Mutating an antibody Fv against an HMA domain

A histidine set between two nearby cysteines is the most distinctive residue of this site on an HMA domain-containing protein from Chloroflexota. Nothing here was measured experimentally: structures and binding effects alike are computational predictions.

Target sequence: MNRMNSASTSVTLISPDISCEHCQRAIESTLGALQGVERVSVDIAGKSIQLSYDPARISLEQIEKQLDEIGYSIVH

Starting antibody Fv: VH: QVQLVESGGGLVKPGGSLRLSCAASGFTFSDYWMSWVRQAPGKGLEWVGRIKNKEFGYTTDYAAPVKGRFTFSRDDSKNTLYLQMSSLKTEDTALYYCTTRIPELDIPGEAFLYWGQGTLVTVSS VL: DIQMTQSPSSLSASVGDRVTITCRASQSIFGFLNWYQQKPGKAPKFLIYAADSLAGGVPSRFRGSGSGTDFTLTISSLQPEDFATYYCQQSFLKLTTFGQGTKVEIK

Backbone model:
């Protein structure tokens, strides 16, 4: 039986449009449904998204595109 | 106390151009994203697009039927939203509302609390 | 894009009736649905947000419910001032869309 140690990539993304529990639910529900996204946690006060994902299954670019589609564009 | 007043509507031939304005008062205009929503006579509401504020780079989003033909702009020093329409079609005939979202409910796409009275655009030969 | 389909397109009702209007999304919008009321010759009035939360000043006879793709607006006891057209709007995607409207007429 082969065991794979997959390394998650963790990042904090800043989205100024985050302001309320509804924003949090939209982001967490949308990103949490993506294959390869392992953890999503929104900090409303910080306007930030703590994210871990498997880079072999999904790219940060794909996650950011999904965020843009639901109206939570990331600032760099 | 919040007031949105649209102007600039009128009769225009197909292929023509028209510029609408929306004068805002009673709130800090520069803090708000602004949207246009239209309603053809006897028909339903149709979102036209939005323009974000300075914090978000004044970026715009347009509904598919108007993309490439309509351009939004704003002048925060004049509390005024603009809609430049070009290549107008008969299906663009509508009452055009300017509207703004509710900041405390910051939802994508989102809720429209304050509306103007609308300005009528008629596109006819 | 997400299409929003309202049912019925119109209905006739009497004062005091319970009125139910449905709104269906072409894909899940979770709970990101708003309702508006529009009377003839007037701008729309914001009624309900986030599927079930009443906007300020909206009477408690209005109730929103649903999640995913199926949503309902209920008026528990219709009043004369409630004869209007009602629109749902998905606020999930940045390209927001309205339903086609449901006209509530006096019988």
């Amino acid at each position: 039986m082969n065991r794979m140690n997959s390394a998650s990539t963790s990042v904090t993304l800043i989205s100024p449009d985050i302001s309320c529990e509804h924003c949090q639910r939209a982001i967490e529900s949308t990103l949490g449904a993506l294959q390869g996204v392992e953890r999503v946690s929104v900090d409303i006060a910080g306007k930030s998204i703590q994210l871990s994902y498997d880079p072999a299954r999904i790219s940060l670019e794909q996650i950011e595109k999904q965020l843009d589609e639901i109206g939570y564009s990331i600032v760099h | 106390q919040v007031q949105l007043v649209e102007s600039g509507g009128g009769l225009v031939k197909p292929g023509g151009s028209l510029r609408l304005s929306c004068a805002a008062s009673g709130f800090t205009f520069s803090d708000y994203w602004m949207s246009w929503v239209r309603q053809a006579p006897g028909k339903g509401l149709e979102w036209v697009g939005r323009i974000k504020n300075k914090e978000f780079g004044y970026t715009t989003d347009y509904a598919a039927p108007v993309k490439g033909r309509f351009t939004f702009s704003r002048d925060d020093s004049k509390n005024t939203l603009y809609l430049q329409m070009s290549s107008l079609k008969t299906e663009d005939t509508a009452l055009y509302y300017c509207t703004t979202r509710i900041p405390e409910l910051d939802i994508p796409g989102e809720a429209f609390l304050y509306w103007g009275q609308g300005t009528l655009v008629t596109v006819s030969s | 894009d997400i299409q929003m389909t309202q049912s019925p397109s119109s209905l006739s009702a009497s004062v005091g009736d319970r009125v139910t209007i449905t709104c269906r999304a072409s894909q899940s919008i979770f709970g990101f649905l708003n309702w508006y009321q529009q009377k003839p010759g007037k701008a729309p009035k914001f009624l309900i947000y986030a599927a079930d939360s009443l906007a300020g000043g909206v009477p408690s006879r209005f109730r929103g419910s649903g999640s995913g793709t199926d949503f309902t607006l209920t008026i528990s006891s219709l009043q004369p001032e409630d004869f209007a057209t009602y629109y749902c709007q998905q606020s999930f995607l940045k390209l927001t869309t309205f339903g086609q409207g449901t006209k509530v007429e006096i019988k």

Numbering runs sequentially along each chain, and antibody residues are marked VH or VL. Each design is compared with the parent sequence, meaning the best design so far.

What happens when VL L93S puts a small polar side chain in CDR-L3?

Prediction: The design is a poorer predicted binder and is dropped. The leucine rests against target E69 and I70, whereas the serine variant cannot be placed reliably on the target. Serine may offer too little nonpolar surface for this spot.

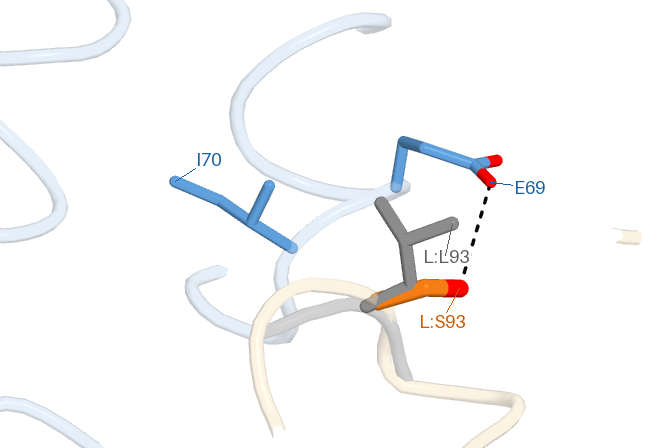
VL L93S beside target E69 and I70, with the old side chain gray, the new one orange and target residues blue. Only one of the repeated predictions is pictured each time, with dashes for its possible hydrogen bonds; the text follows the consensus of the predictions, so the two can differ.

What does the nearby mutation VL L95P do?

Prediction: The modelled interaction gets much weaker, so leucine stays. It has no lasting target contact, yet with proline the binding arrangement becomes uncertain. Proline restricts the backbone and could distort the neighbouring CDR-L3 residues that do meet the target.

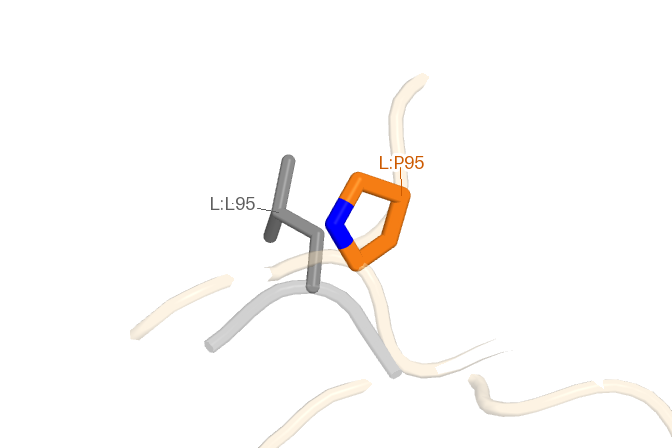
VL L95P laid onto the earlier design's pose, with no target residue close enough to draw.

How does VH P103R in CDR-H3 fare?

Prediction: It scores above the parent sequence and is carried forward. Neither proline nor arginine holds a steady target contact in this comparison, so the contacts leave the gain unexplained.

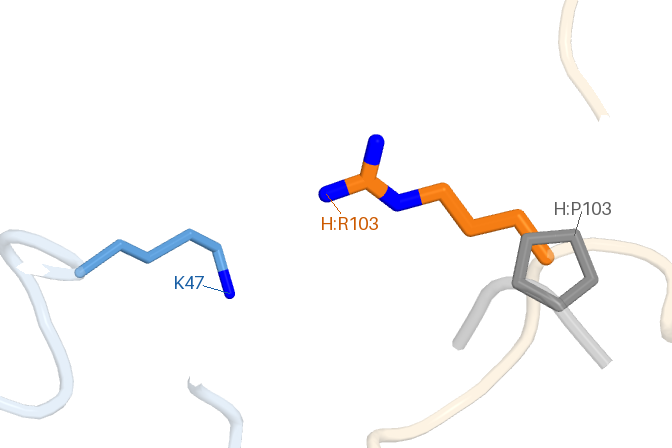
VH P103R near target K47, with the old binder laid onto the new pose.

What if VL K94L removes a positive charge from CDR-L3?

Prediction: This is predicted to weaken binding greatly, and lysine is retained. It forms a salt bridge with target D68, while its backbone hydrogen bonds to that of target E69. The leucine variant has no dependable placement, plausibly because a hydrocarbon side chain suits this acidic patch poorly.

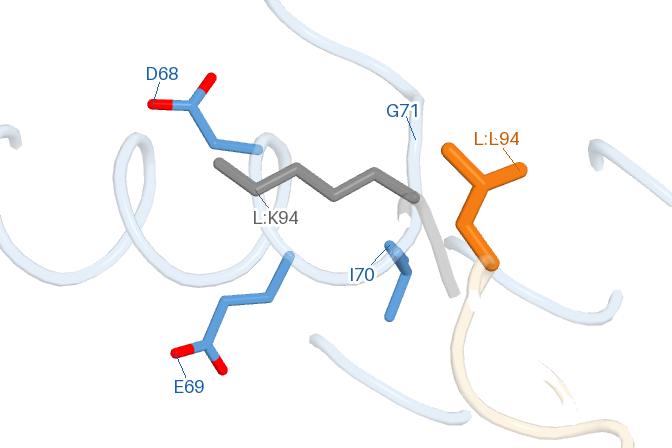
VL K94L with target D68, E69, I70 and G71.

What comes of combining VH Y32E, VL G31A and VL L93M?

Prediction: The result is a far better predicted binder and becomes the parent sequence. VL A31 settles against target H22, which glycine only grazed. VL M93 brushes target E69 and I70, where leucine sat firmly against I70, and VH 32 has no steady contact before or after. Elsewhere, VH K52 gains a salt bridge with target D68, and VH E55 and F56 meet target V75. No single mutation can be credited.

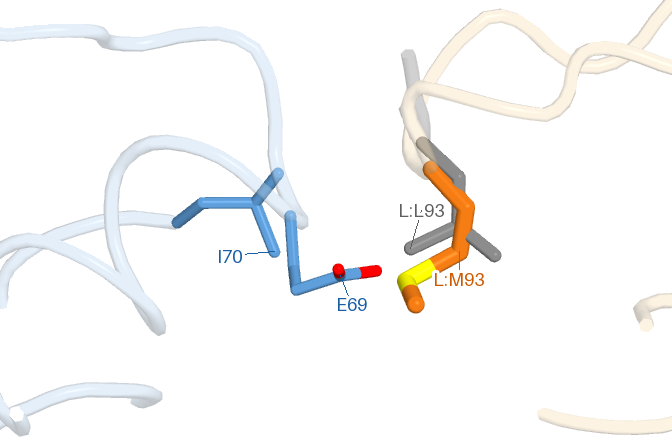
VL L93M beside target E69 and I70.

How do VH R103P, VH I107F and VL F32L act together?

Prediction: The design scores far below the parent sequence and is discarded. In this parent, VH R103 has a salt bridge with target D17, which proline loses. VL F32 lies against target H22, A26 and Y72, but leucine keeps only H22. VH 107 skims target S19 either way. Salt bridges to target D68 and E69 also disappear, despite some new packing elsewhere. Losing the broad aromatic face at VL 32 may contribute, though its effect is not isolated.

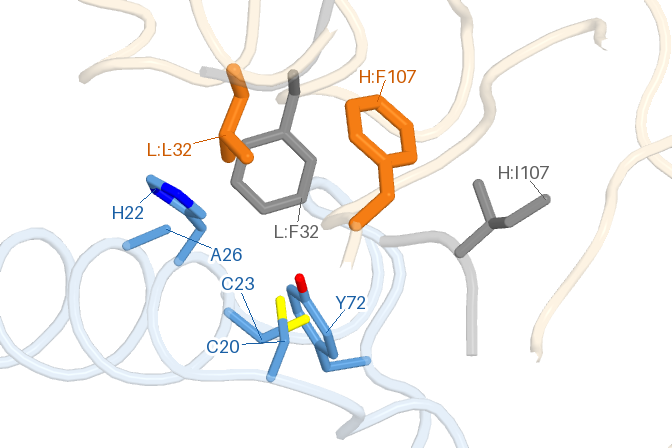
VL F32L and VH I107F with target C20, H22, C23, A26 and Y72.

What follows from the larger side chains of VL A31Y, VL M93Y and VL K94R?

Prediction: The modelled interaction gets far weaker, and none is kept. VL Y31 adds a hydrogen bond to target H22 and reaches R25, while VL Y93 leans on target I70. VL R94 keeps the salt bridge to target D68 but loses the one to E69. Meanwhile VH P108, VL F30 and VL F32 lose touch with target C20, A26 and Y72, respectively. The added bulk may buy local contacts at the expense of the wider fit.

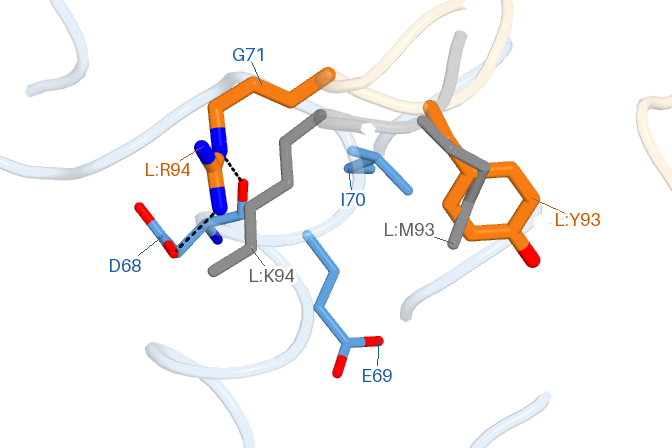
VL K94R and VL M93Y with target D68, E69, I70 and G71.

What is the effect of exchanging aromatic residues in CDR-H1 with VH W33Y?

Prediction: The mutation is predicted to strengthen binding and joins the parent sequence. Tryptophan only grazes target D17, whereas tyrosine sits against it and forms a hydrogen bond. A hydroxyl is a good partner for a carboxylate, which probably explains the gain. VL M93 also closes on target E69, although VH K52 loses its salt bridge with target D68.

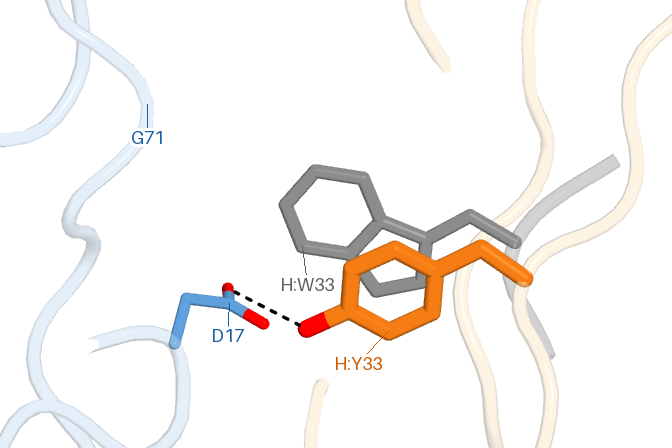
VH W33Y with target D17 and G71.

How does the interface respond to VH E55I in CDR-H2?

Prediction: The design scores about level with the parent sequence, so glutamate stays. Glutamate lies against target V75, while isoleucine makes only glancing contact. A more hydrophobic side chain does not automatically fit a nonpolar neighbour better.

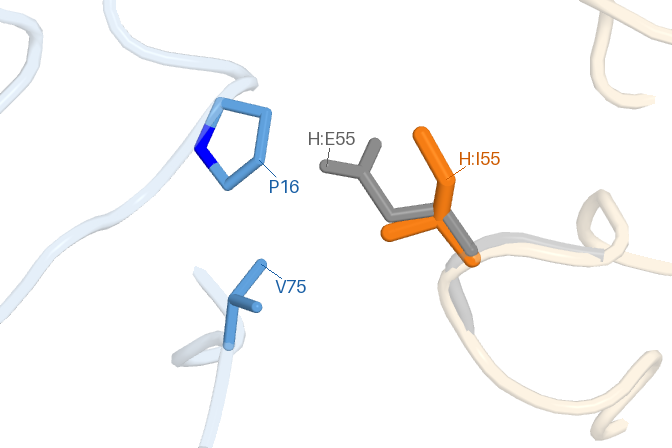
VH E55I near target P16 and V75.

What about VH F56N, one position along?

Prediction: Predicted binding is essentially unchanged, and the mutation is not adopted. Phenylalanine covers target P16, S73 and V75, while asparagine just brushes P16 and V75. VH K52 trades a hydrogen bond to target S73 for a salt bridge with D17. That may offset the lost packing and the lost salt bridge between VL K94 and target E69.

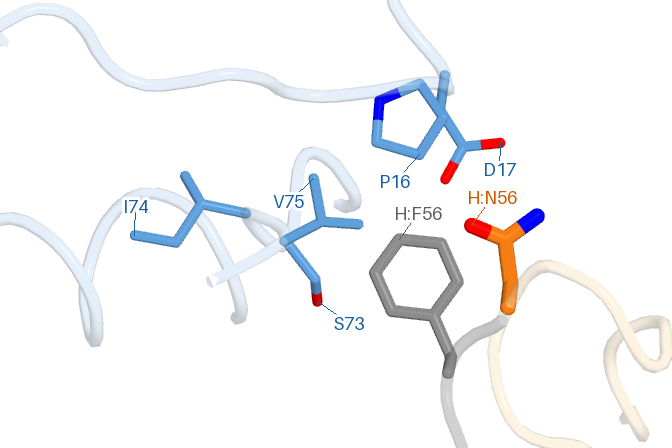
VH F56N with target P16, D17, S73, I74 and V75.

What happens when VL K94D reverses a charge?

Prediction: The design is a poorer predicted binder, so lysine remains. Aspartate preserves the backbone hydrogen bond with target E69 and touches E69 and G71, but the salt bridges to D68 and E69 are gone. An acid seems ill suited to these acidic neighbours. Charge is probably not the whole story, since neutral leucine suffers a larger drop in an earlier parent sequence.

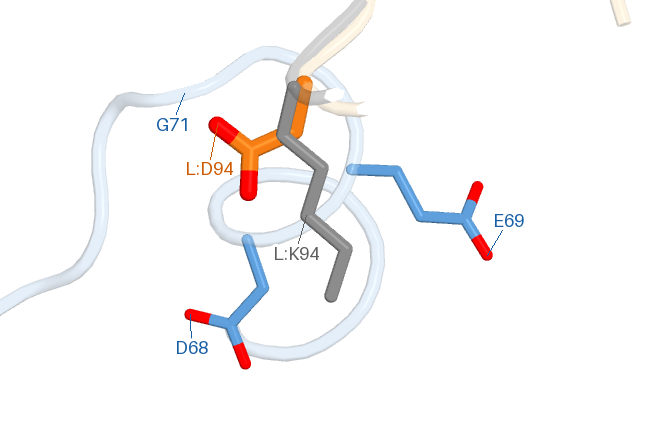
VL K94D with target D68, E69 and G71.

How does VL F92P in CDR-L3 turn out?

Prediction: It is predicted to weaken binding sharply and is set aside. Phenylalanine spans target A26 and I70, and the proline variant replaces that packing with a backbone hydrogen bond to target G71. VH R101 and R103 gain polar contacts with target D17 and P16, while VH P108 leaves target H22 and VL M93 leaves target E69. The new polar contacts apparently cannot make up for the lost packing or a stiffened loop.

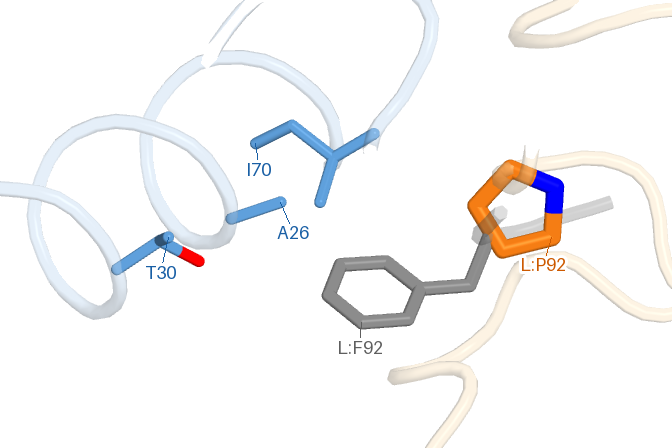
VL F92P with target A26, T30 and I70.

What does adding a hydroxyl through VL A31S do?

Prediction: The modelled interaction stays about as strong, and alanine is kept. In this parent sequence alanine only skims target H22, as does serine. Either small side chain appears to fit.

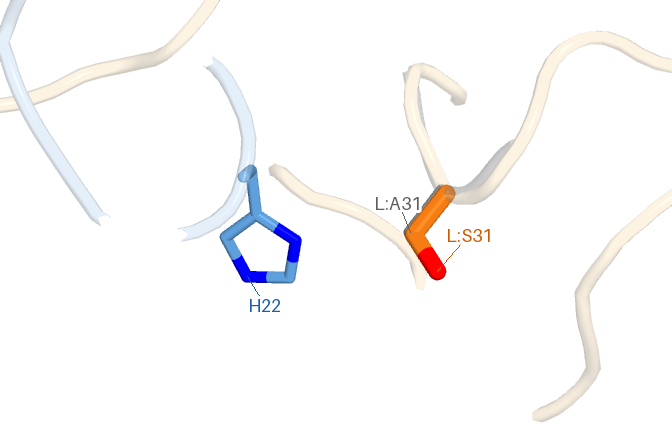
VL A31S beside target H22.

What if VH R103T shortens a CDR-H3 side chain?

Prediction: The design scores much like the parent sequence, which stays in place. Threonine gives up the salt bridge with target D17 and makes no steady contact of its own. That bridge therefore looks dispensable, and the earlier gain at this position may owe more to removing proline than to adding charge.

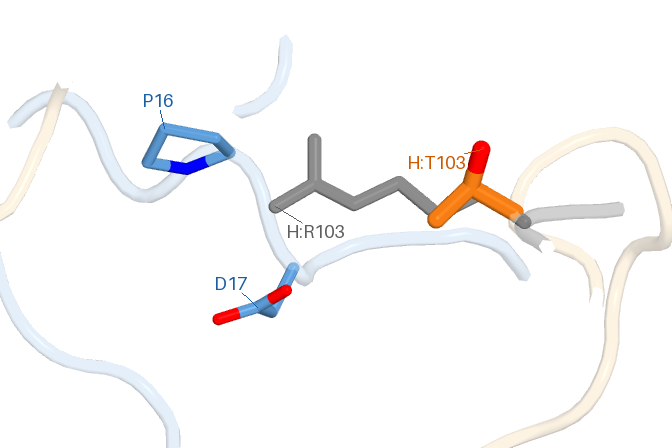
VH R103T near target P16 and D17.

What results from VH L105P, VH P108E and VL F92N together?

Prediction: This is a far poorer predicted binder and goes no further. In the parent sequence, VH L105 grazes target K47, VH P108 rests on target C20 and H22, and VL F92 covers target A26 and I70. The variant cannot be positioned with confidence. Polar replacements at packing positions and a relocated proline in CDR-H3 are plausible causes, but cannot be separated.

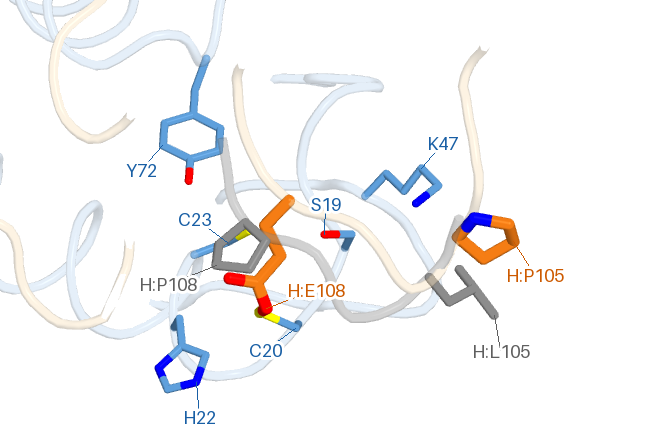
VH P108E and VH L105P with target S19, C20, H22, C23, K47 and Y72.

How does a design with VH Y33F, VH F56L and VH G109D compare?

Prediction: It scores far below the parent sequence and is rejected. Without its hydroxyl, VH F33 loses the hydrogen bond to target D17. VH L56 meets target P16 and D17 but leaves S73 and V75, and VH 109 moves from skimming target Y72 to skimming H22 and C23. The whole pose shifts, bringing VH D106 close to the like charge of target E21. Any of these changes could contribute.

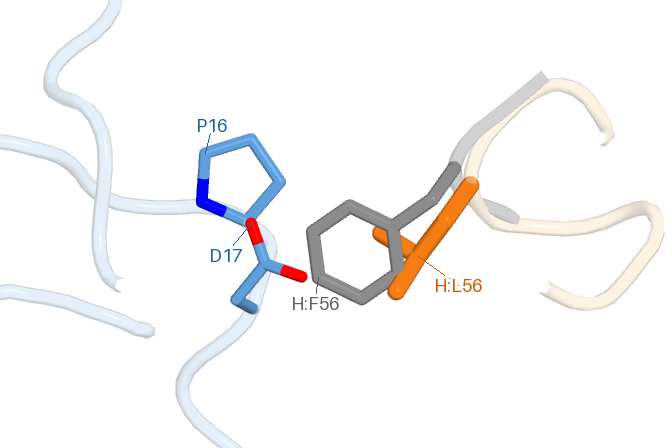
VH F56L near target P16 and D17, with the old binder laid onto the new pose.

What does the flexible nonpolar side chain of VH E55M bring?

Prediction: Predicted binding hardly changes, so the parent sequence stands. Methionine keeps the contact with target V75 and adds P16. As with isoleucine, nonpolar character earns nothing clear, suggesting a tolerant position.

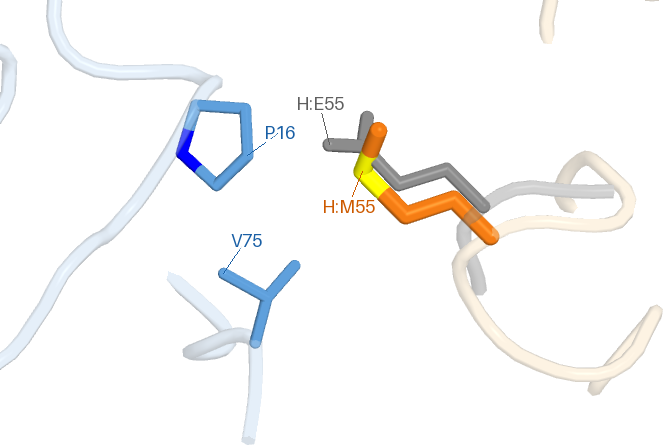
VH E55M with target P16 and V75.

What is the combined effect of VH Y33G, VH F56Y and VL F32D?

Prediction: The modelled interaction gets weaker, and the mutations are left out. Glycine at VH 33 loses target D17, although VH Y56 now hydrogen bonds to that residue's side chain and backbone. VL D32 only brushes target H22 and A26 and no longer reaches Y72, and VL K94 loses its salt bridge with target E69. The new tyrosine may partly compensate for the aromatic residues removed.

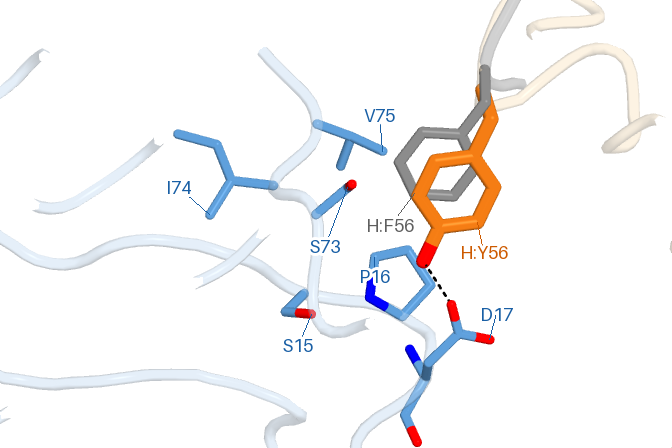
VH F56Y with target S15, P16, D17, S73, I74 and V75.

The best design overall carries VH Y32E, W33Y and P103R with VL G31A and L93M. It is a far better predicted binder than the start, and its interface is modelled with confidence.

Final sequence: VH: QVQLVESGGGLVKPGGSLRLSCAASGFTFSDEYMSWVRQAPGKGLEWVGRIKNKEFGYTTDYAAPVKGRFTFSRDDSKNTLYLQMSSLKTEDTALYYCTTRIRELDIPGEAFLYWGQGTLVTVSS VL: DIQMTQSPSSLSASVGDRVTITCRASQSIFAFLNWYQQKPGKAPKFLIYAADSLAGGVPSRFRGSGSGTDFTLTISSLQPEDFATYYCQQSFMKLTTFGQGTKVEIK

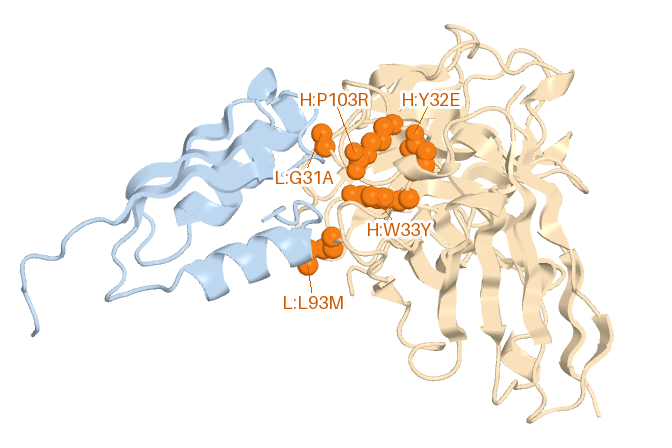
The whole final complex, with the target pale blue, the binder pale orange and side chains that differ from the start as orange spheres.

The predictions favor aromatic side chains over the target's helical face: VL F32 against H22, A26 and Y72, and VL F92 against A26 and I70. They also favor lysine at VL 94 beside target D68 and E69, and tyrosine at VH 33 to hydrogen bond with target D17. Leucine or methionine appears to suit VL 93, a small residue VL 31, and proline VH 108 against target C20 and H22. The evidence for VL 32 and VH 108 comes only from combined mutations.

There is more freedom at VH 55, 56 and 103, provided the last is not proline. The predictions argue against proline at VL 92 or 95, serine at VL 93, leucine or aspartate at VL 94, and enlarging several VL contact residues at once.